Scientist: The target is UPF0102 protein EDC38_1458, from Pseudomonadota, and the sequence here may be one domain of it.

Target sequence: MTYNRPASAEAGKAAEQEAERYLTAQGLTVRDRNYRCKAGEIDLVMTDGNALVFVEVRLRRHNGFASAAETVDFRKQQKLIRAAQHYLQRTGLTDRVACRFDVVAFDPRRAAGAPITWLKDAFSAI

Starting nanobody, the first working design, with residues counted straight along the chain: DVQLVESGGGLVQPGGSLRLSCAASESISSAVYTAWYRQGPGEQRELVAVILLDGSINYADSVKGRFTISRDNAKNMVYLLMSNLRPEDTAVYYCNRGVLDPWGQGTQVTVSS

The structures and the binding effects we discuss are all computed by a structural model; they are plausible, but none has been measured.

Take histidine in place of Leu52 first. In the binder's CDR2, Leu52 packs against the target's Leu59, Phe106 and Pro108. Explain how this mutation changes predicted binding.

Colleague: It erodes predicted binding badly, so the working design keeps Leu52. The model finds no arrangement it trusts for this variant, so there are no new contacts to read. A likely reason is that histidine is more polar than leucine and suits a greasy patch less well.

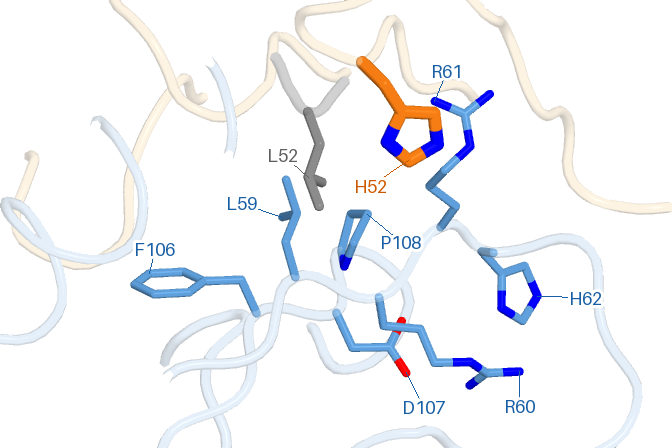
Close-up of histidine in place of the binder's Leu52, with the old side chain gray, the new one orange and target residues blue, including Leu59, Phe106 and Pro108. Throughout, dashed lines are the polar contacts of just the one model drawn; the discussion ignores those that don't recur across predictions.

Scientist: Now two mutations together: lysine in place of Leu52 and glycine in place of Asp54. Leu52 has the contacts just described, while Asp54, also in CDR2, touches the target's Leu59 and forms a salt bridge with its Arg61. If both were made, would predicted binding suffer?

Colleague: Yes, it would suffer heavily, and neither mutation is kept. Again the model settles on no reliable pose. Lysine puts a charge where leucine met nonpolar side chains, and glycine cannot form the salt bridge to Arg61. Either loss could plausibly hurt, but the pair doesn't show which matters more.

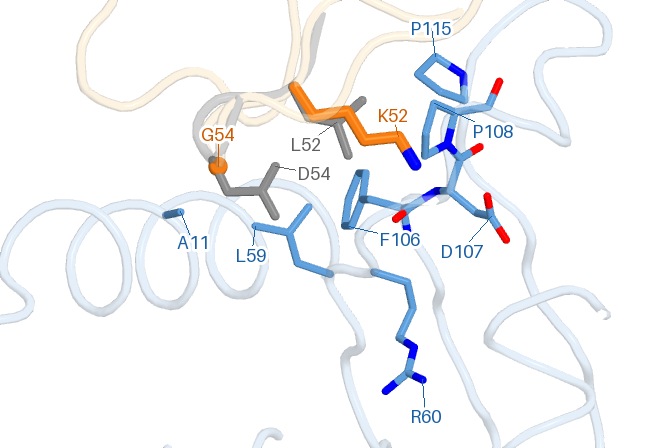
Close-up of lysine in place of Leu52 and glycine in place of Asp54, laid onto the earlier design's pose, with target residues including Leu59, Phe106 and Pro108.

Scientist: Next, tryptophan in place of Val32 and isoleucine in place of Leu53. Val32, in CDR1, sits against the target's Ala14, Ala15, Glu18 and Phe106. Leu53, in CDR2, rests on Ala11. For this variant, which direction does predicted binding take?

Colleague: Sharply downward, so the working design stays as it is. No dependable pose emerges. Tryptophan is far larger than valine, and may simply be too big for the space beside those alanines. Isoleucine is a much gentler swap for leucine, but the two arrive together, so its share is unknown.

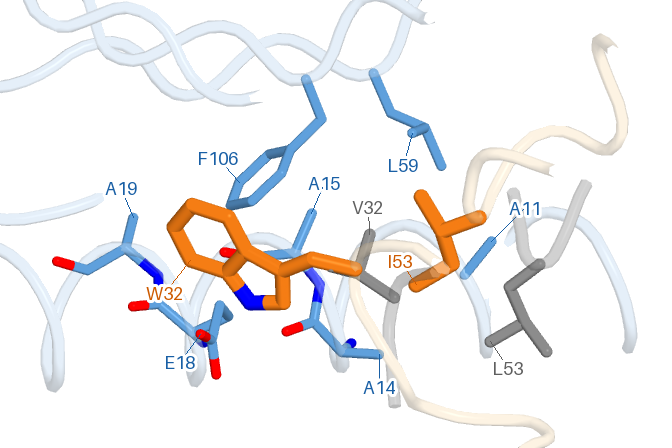
Close-up of tryptophan in place of Val32 and isoleucine in place of Leu53, laid onto the earlier design's pose, with target residues including Ala11, Ala14, Ala15, Glu18 and Phe106.

Scientist: What about serine in place of Leu53 with aspartate in place of Asn58? Leu53 still rests on the target's Ala11. Asn58, at the far end of CDR2, hydrogen-bonds through its side chain to the backbone of Pro108 and packs against that residue. Is predicted binding tightened or loosened?

Colleague: Seemingly neither. With no gain, the variant isn't adopted. The modelled binder shifts on the target. Ser53 makes only slight contact with Glu10, Ala11 and Ala14, while Asp58 lies against His62 and forms a salt bridge with Arg109. Tyr37 now bonds to the backbone of Pro108, but Val32 loses Ala14 and Leu52 loses Phe106. Perhaps the new charge pairing offsets what is lost, though the shift makes that hard to judge.

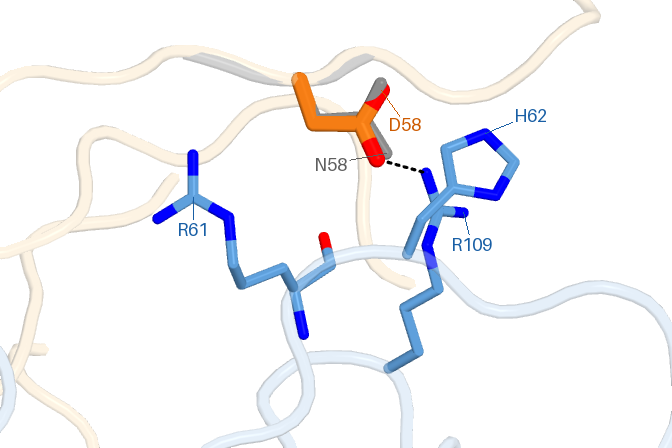
Close-up of aspartate in place of Asn58, with the old binder laid onto the new pose and the target's Arg61, His62 and Arg109 drawn.

Scientist: Then a small one: valine in place of Ile57. Ile57 is in CDR2 and only grazes the target's Pro108. Explain how this mutation changes predicted binding.

Colleague: It leaves predicted binding as is, and Ile57 stays. Val57 grazes Pro108 in the same way. The two side chains are both nonpolar and close in size, and the position has little contact to lose, so a flat result is unsurprising.

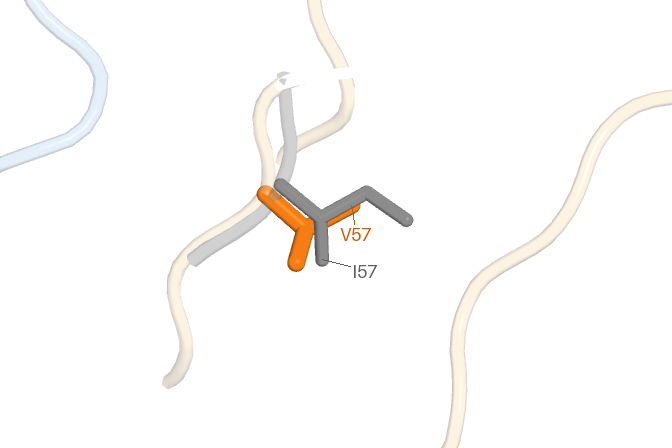
Close-up of valine in place of Ile57, with no target residue close enough to be drawn.

Scientist: Consider asparagine in place of Ser29 and glycine in place of Leu52. Ser29, in CDR1, has no steady contact with the target. Leu52 still covers Leu59, Phe106 and Pro108. If both were made, would predicted binding suffer?

Colleague: Yes, severely, and both mutations are dropped. The model cannot place this variant with confidence. Glycine has no side chain to fill leucine's place among those three residues, which is a reasonable suspect. Still, the asparagine came with it, so the blame isn't formally assigned.

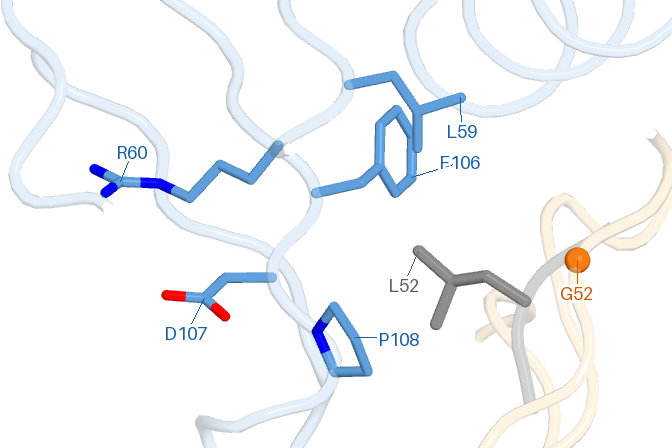
Close-up of glycine in place of Leu52, with target residues including Leu59, Phe106 and Pro108.

Scientist: Now serine in place of Val32, alone. Val32 touches Ala14, Ala15, Glu18 and Phe106 on the target. For this variant, which direction does predicted binding take?

Colleague: Steeply downward, so Val32 remains. Once more there is no trustworthy pose to inspect. Serine is smaller and more polar than valine, so it probably gives up nonpolar contact with the alanines and Phe106. Here the mutation stands alone, so the predicted loss belongs to it.

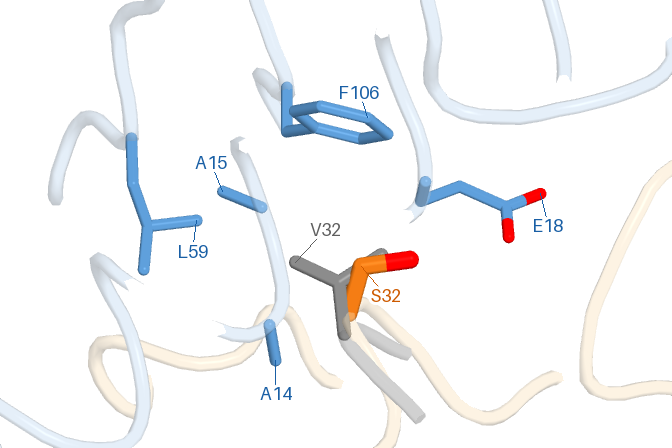
Close-up of serine in place of Val32, laid onto the earlier design's pose, with the target's Ala14, Ala15, Glu18, Leu59 and Phe106 drawn.

Scientist: And tyrosine in place of Leu53, which sits on the target's Ala11? Is predicted binding tightened or loosened?

Colleague: Loosened, by the look of it, and Leu53 is retained. Tyr53 actually reaches more of the target, touching Ser8, Ala11 and Leu59. Tyr33 also gains Phe106. But Leu52 loses its contact with Phe106, and Asp54 loses Leu59. The larger ring may be crowding its neighbours out of better positions; more contact at one residue needn't mean a better interface.

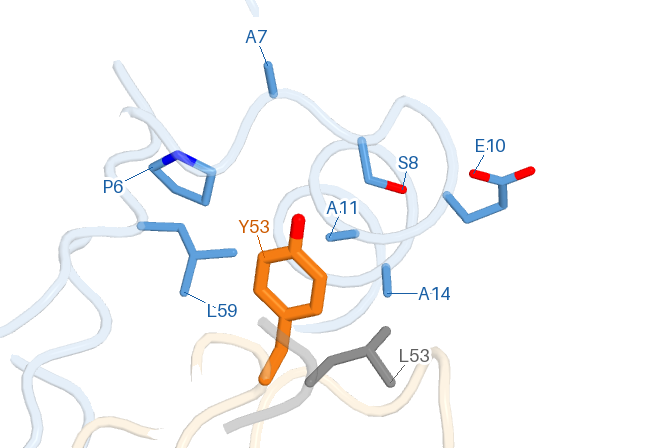
Close-up of tyrosine in place of Leu53, with target residues including Ser8, Ala11 and Leu59.

Scientist: Next, methionine in place of Asp54. That aspartate packs against the target's Leu59 and holds the salt bridge with Arg61. Explain how this mutation changes predicted binding.

Colleague: It boosts predicted binding, and Met54 becomes part of the working design. The salt bridge goes, but Met54 now packs against Ala11 and the side chain of Arg61. A tentative inference is that a longer, nonpolar side chain gets enough from this surface to make up for the lost charge pair.

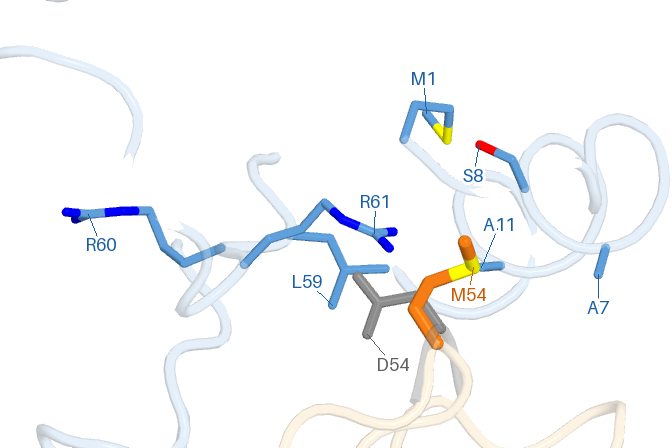
Close-up of methionine in place of Asp54, with target residues including Ala11, Leu59 and Arg61.

Scientist: Building on that, threonine in place of Ser29 and leucine in place of Met54. Ser29 has no steady target contact, and Met54 touches Ala11 and Arg61. If both were made, would predicted binding suffer?

Colleague: No, it would improve again, so both mutations are carried forward. Leu54 packs against Ala11, Leu59 and Arg61, and its backbone hydrogen-bonds with the backbone of His62. Thr29 makes only slight contact with Glu10 and Ala14. The richer contacts at Leu54 are a plausible source of the gain, but the two mutations aren't separated.

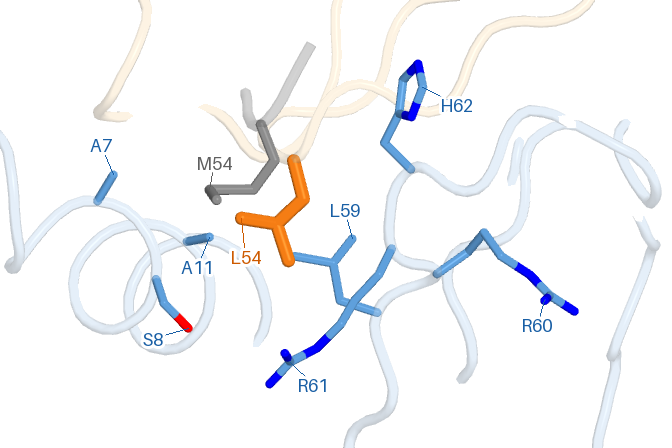
Close-up of leucine in place of Met54, with target residues including Ala11, Leu59, Arg61 and His62.

Scientist: Moving to CDR3: serine in place of Gly98, which has only a glancing contact with the target's Glu18. For this variant, which direction does predicted binding take?

Colleague: Upward, and Ser98 joins the working design. It hydrogen-bonds to both Glu18 and Arg21 on the target, while Val32 gives up its contact with Ala14. Glycine has no side chain to offer, so the likely reason is that serine brings a small polar group to a charged, polar spot.

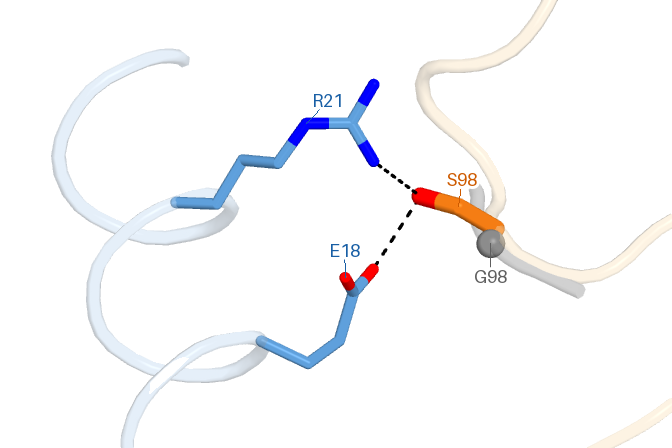
Close-up of serine in place of Gly98, with the target's Glu18 and Arg21 drawn.

Scientist: What if leucine takes the place of Tyr33? This CDR1 tyrosine packs against the target's Pro115. Is predicted binding tightened or loosened?

Colleague: Loosened, and by a wide margin, so Tyr33 stays. Leu33 still touches Pro115, so the direct contact doesn't explain the drop. The changes lie next door: Tyr37 loses both its hydrogen bond to the backbone of Gly113 and its packing there, and Leu52 loses Pro115. Leu53 picks up Pro6. Leucine lacks tyrosine's aromatic ring and its size, and perhaps the neighbours depend on that bulk.

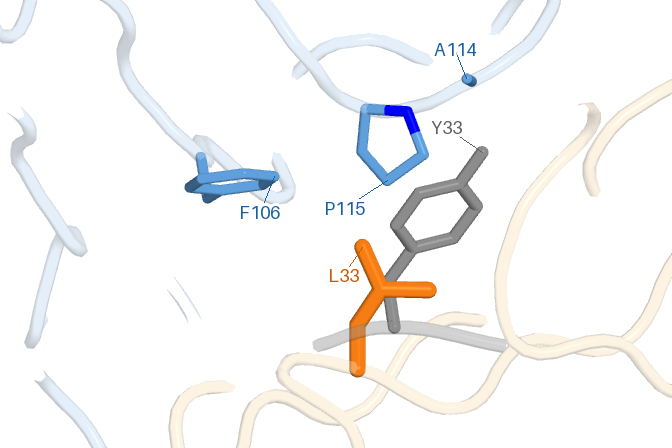
Close-up of leucine in place of Tyr33, with the target's Phe106, Ala114 and Pro115 drawn.

Scientist: Now aspartate in place of Ser56 and glutamine in place of Asp101. Ser56, in CDR2, lies against the target's Arg60 and Pro108. Asp101, in CDR3, forms a salt bridge with Arg21. Explain how this pair changes predicted binding.

Colleague: It erodes predicted binding, and neither mutation is taken up. Asp56 touches Arg61 and Pro108, while Gln101 has no steady contact with the target. Val32 regains Ala14, and the backbone of Val99 bonds to Glu18, yet the variant still falls short. Glutamine is uncharged and cannot keep the salt bridge to Arg21, which may be the main cost, though the pair leaves that unproven.

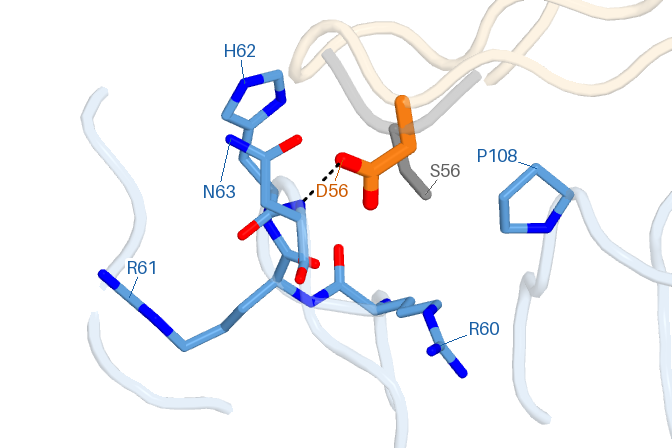
Close-up of aspartate in place of Ser56, with target residues including Arg60, Arg61 and Pro108.

Scientist: Try serine in place of Val32 together with methionine in place of Leu52. Val32 now touches Ala15, Glu18, Leu59 and Phe106, and Leu52 covers Leu59, Phe106, Pro108 and Pro115. If both were made, would predicted binding suffer?

Colleague: Yes, very much, so both original residues stay. The model offers no pose worth reading. Serine at 32 was predicted to be very damaging by itself in the starting design, and its small, polar side chain could account for much of this. Whether methionine at 52 adds harm can't be told from this variant.

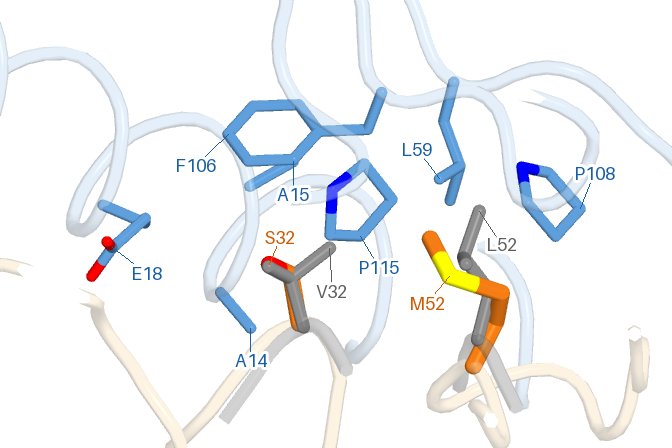
Close-up of serine in place of Val32 and methionine in place of Leu52, with target residues including Ala15, Leu59, Phe106, Pro108 and Pro115.

Scientist: Back in CDR3, lysine in place of Ser98 and alanine in place of Leu100. Ser98 hydrogen-bonds to Glu18 and Arg21; Leu100 packs against Arg21 and Ala25. For this variant, which direction does predicted binding take?

Colleague: Strongly downward, and the working design is unchanged. Lys98 lies against Glu18 and Arg21, which puts its positive charge close to another one on Arg21. Ala100 has no steady contact left. Like charges and a shortened side chain are both credible reasons, and the variant doesn't divide the loss between them.

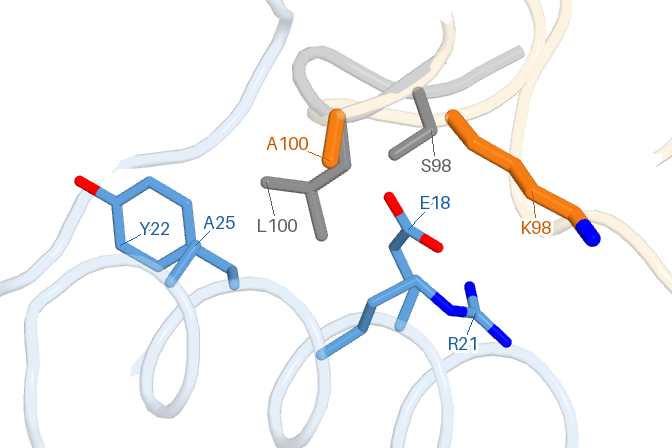
Close-up of lysine in place of Ser98 and alanine in place of Leu100, with the target's Glu18, Arg21, Tyr22 and Ala25 drawn.

Scientist: Take aspartate in place of Asn58 by itself this time. Asn58 bonds to the backbone of Pro108 and packs against Pro108 and Arg109. Is predicted binding tightened or loosened?

Colleague: Seemingly neither, so Asn58 is left in place. Asp58 keeps its packing on Pro108 but loses the hydrogen bond and the contact with Arg109, and Leu52 loses Pro115. Those losses would suggest a penalty, yet none is predicted; the contacts don't explain why.

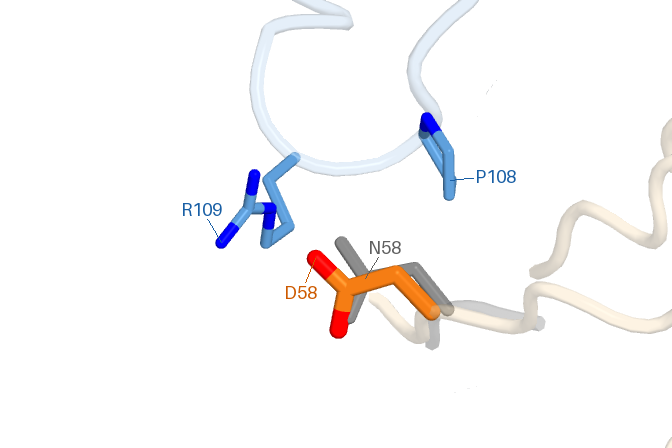
Close-up of aspartate in place of Asn58, with the target's Pro108 and Arg109 drawn.

Scientist: And aspartate in place of Leu54, restoring the starting residue there? Leu54 packs against Ala7, Ala11, Leu59 and Arg61. Explain how this mutation changes predicted binding.

Colleague: It leaves predicted binding about where it was, and Leu54 is kept. Asp54 touches only Leu59, and this time there is no salt bridge to Arg61. Val32 regains Ala14 but loses Leu59, while Tyr37 loses its packing on Gly113 and Leu52 loses Pro115. That tempers the earlier reading: a nonpolar residue at 54 helped in the starting design, but its advantage is not evident in this one.

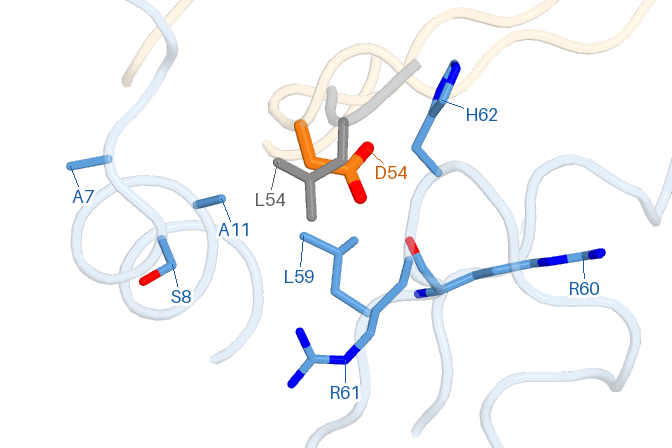
Close-up of aspartate in place of Leu54, with target residues including Ala7, Ala11, Leu59 and Arg61.

Scientist: Next, aspartate in place of Ser30, a CDR1 residue that just brushes the target's Ala14. If this were made, would predicted binding suffer?

Colleague: Yes, and by a lot, so Ser30 stays. Asp30 brushes Ala14 much as serine did. Ser56 gains a hydrogen bond to the backbone of Arg61, but Leu52 loses Phe106 and Pro115. The weakened Leu52 contacts fit the direction, though nothing in the contacts clearly explains so large a drop.

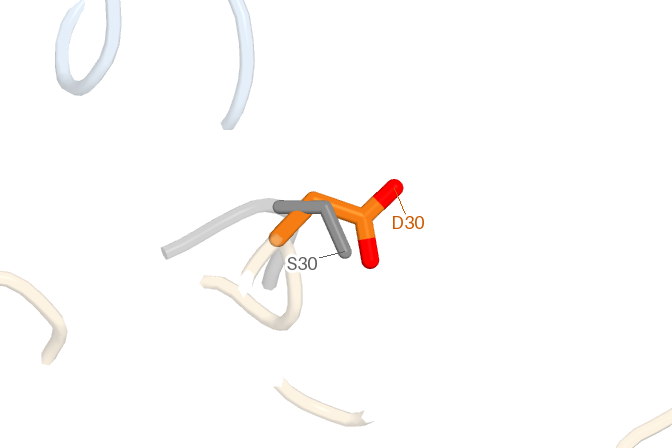
Close-up of aspartate in place of Ser30, with no target residue close enough to be drawn.

Scientist: Consider aspartate in place of Asn58 together with glycine in place of Ser98. Asn58 holds the backbone of Pro108 and touches Arg109, while Ser98 bonds to Glu18 and Arg21. For this variant, which direction does predicted binding take?

Colleague: Downward, so neither is adopted. Asp58 touches only Pro108, Gly98 merely skims Glu18, and Tyr37 loses its packing on Gly113. Aspartate at 58 alone made no predicted difference in this same design, so the loss probably comes from removing Ser98 and its hydrogen bonds. That agrees with the gain predicted when serine was introduced.

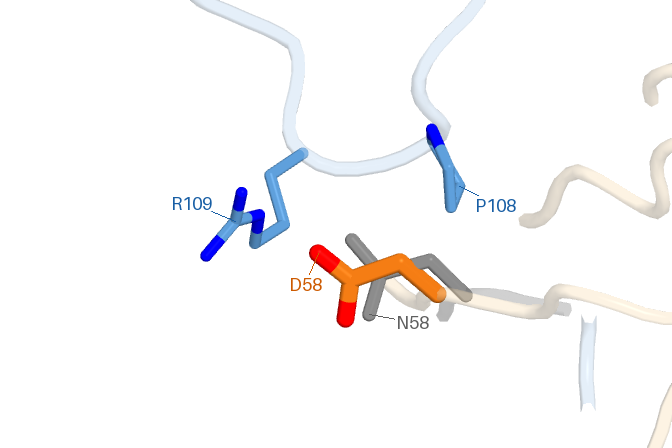
Close-up of aspartate in place of Asn58, with the target's Pro108 and Arg109 drawn.

Scientist: So which design stands at the end?

Colleague: The one carrying threonine at 29, leucine at 54 and serine at 98. It is predicted to bind far better than the starting nanobody, and its modelled interface is a confident one.

Final design: DVQLVESGGGLVQPGGSLRLSCAASESITSAVYTAWYRQGPGEQRELVAVILLLGSINYADSVKGRFTISRDNAKNMVYLLMSNLRPEDTAVYYCNRSVLDPWGQGTQVTVSS

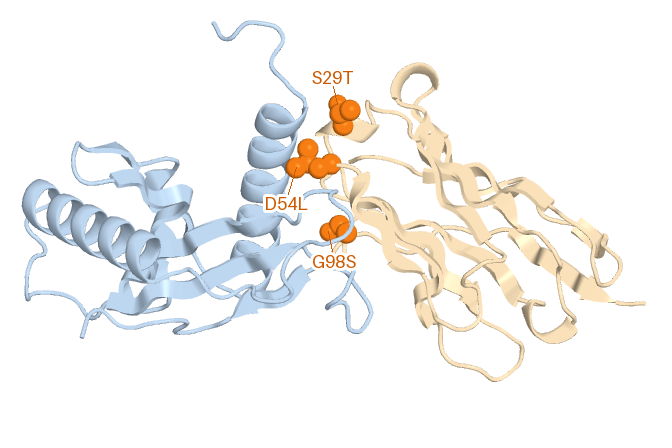
The whole final complex, with the target pale blue, the binder pale orange, and the side chains that differ from the start shown as orange spheres.

Scientist: What does this target want from a binder, then?

Colleague: The predictions favor a nonpolar centre. Leu52 sits among Leu59, Phe106, Pro108 and Pro115, and every variant that replaces it falls far behind, though only histidine was tried alone. Val32 beside it should stay compact and nonpolar: serine alone is predicted to be very costly, and tryptophan fails in a pair. Position 53 favors leucine over tyrosine, though serine there, paired with a change at 58, costs nothing overall.

Around that centre, Tyr33 should stay aromatic, since leucine is predicted to do much worse. Tyr37 was never changed, but its bond to Gly113 looks worth protecting.

Facing the target's Glu18 and Arg21, the predictions favor a small polar residue at 98; serine beats glycine. Lysine there looks risky beside Arg21, though it was tried only along with the loss of Leu100. Keeping Leu100 and the negative charge of Asp101 is sensible, with the same caution about paired mutations.

Other positions are more forgiving. Position 58 accepts asparagine or aspartate, and 57 accepts isoleucine or valine. Position 54 gained from methionine in the starting design, yet later does about as well with aspartate as with leucine. What to avoid, on these predictions, is polarity or excess bulk at the nonpolar centre, and aspartate at 30, even though that residue hardly meets the target.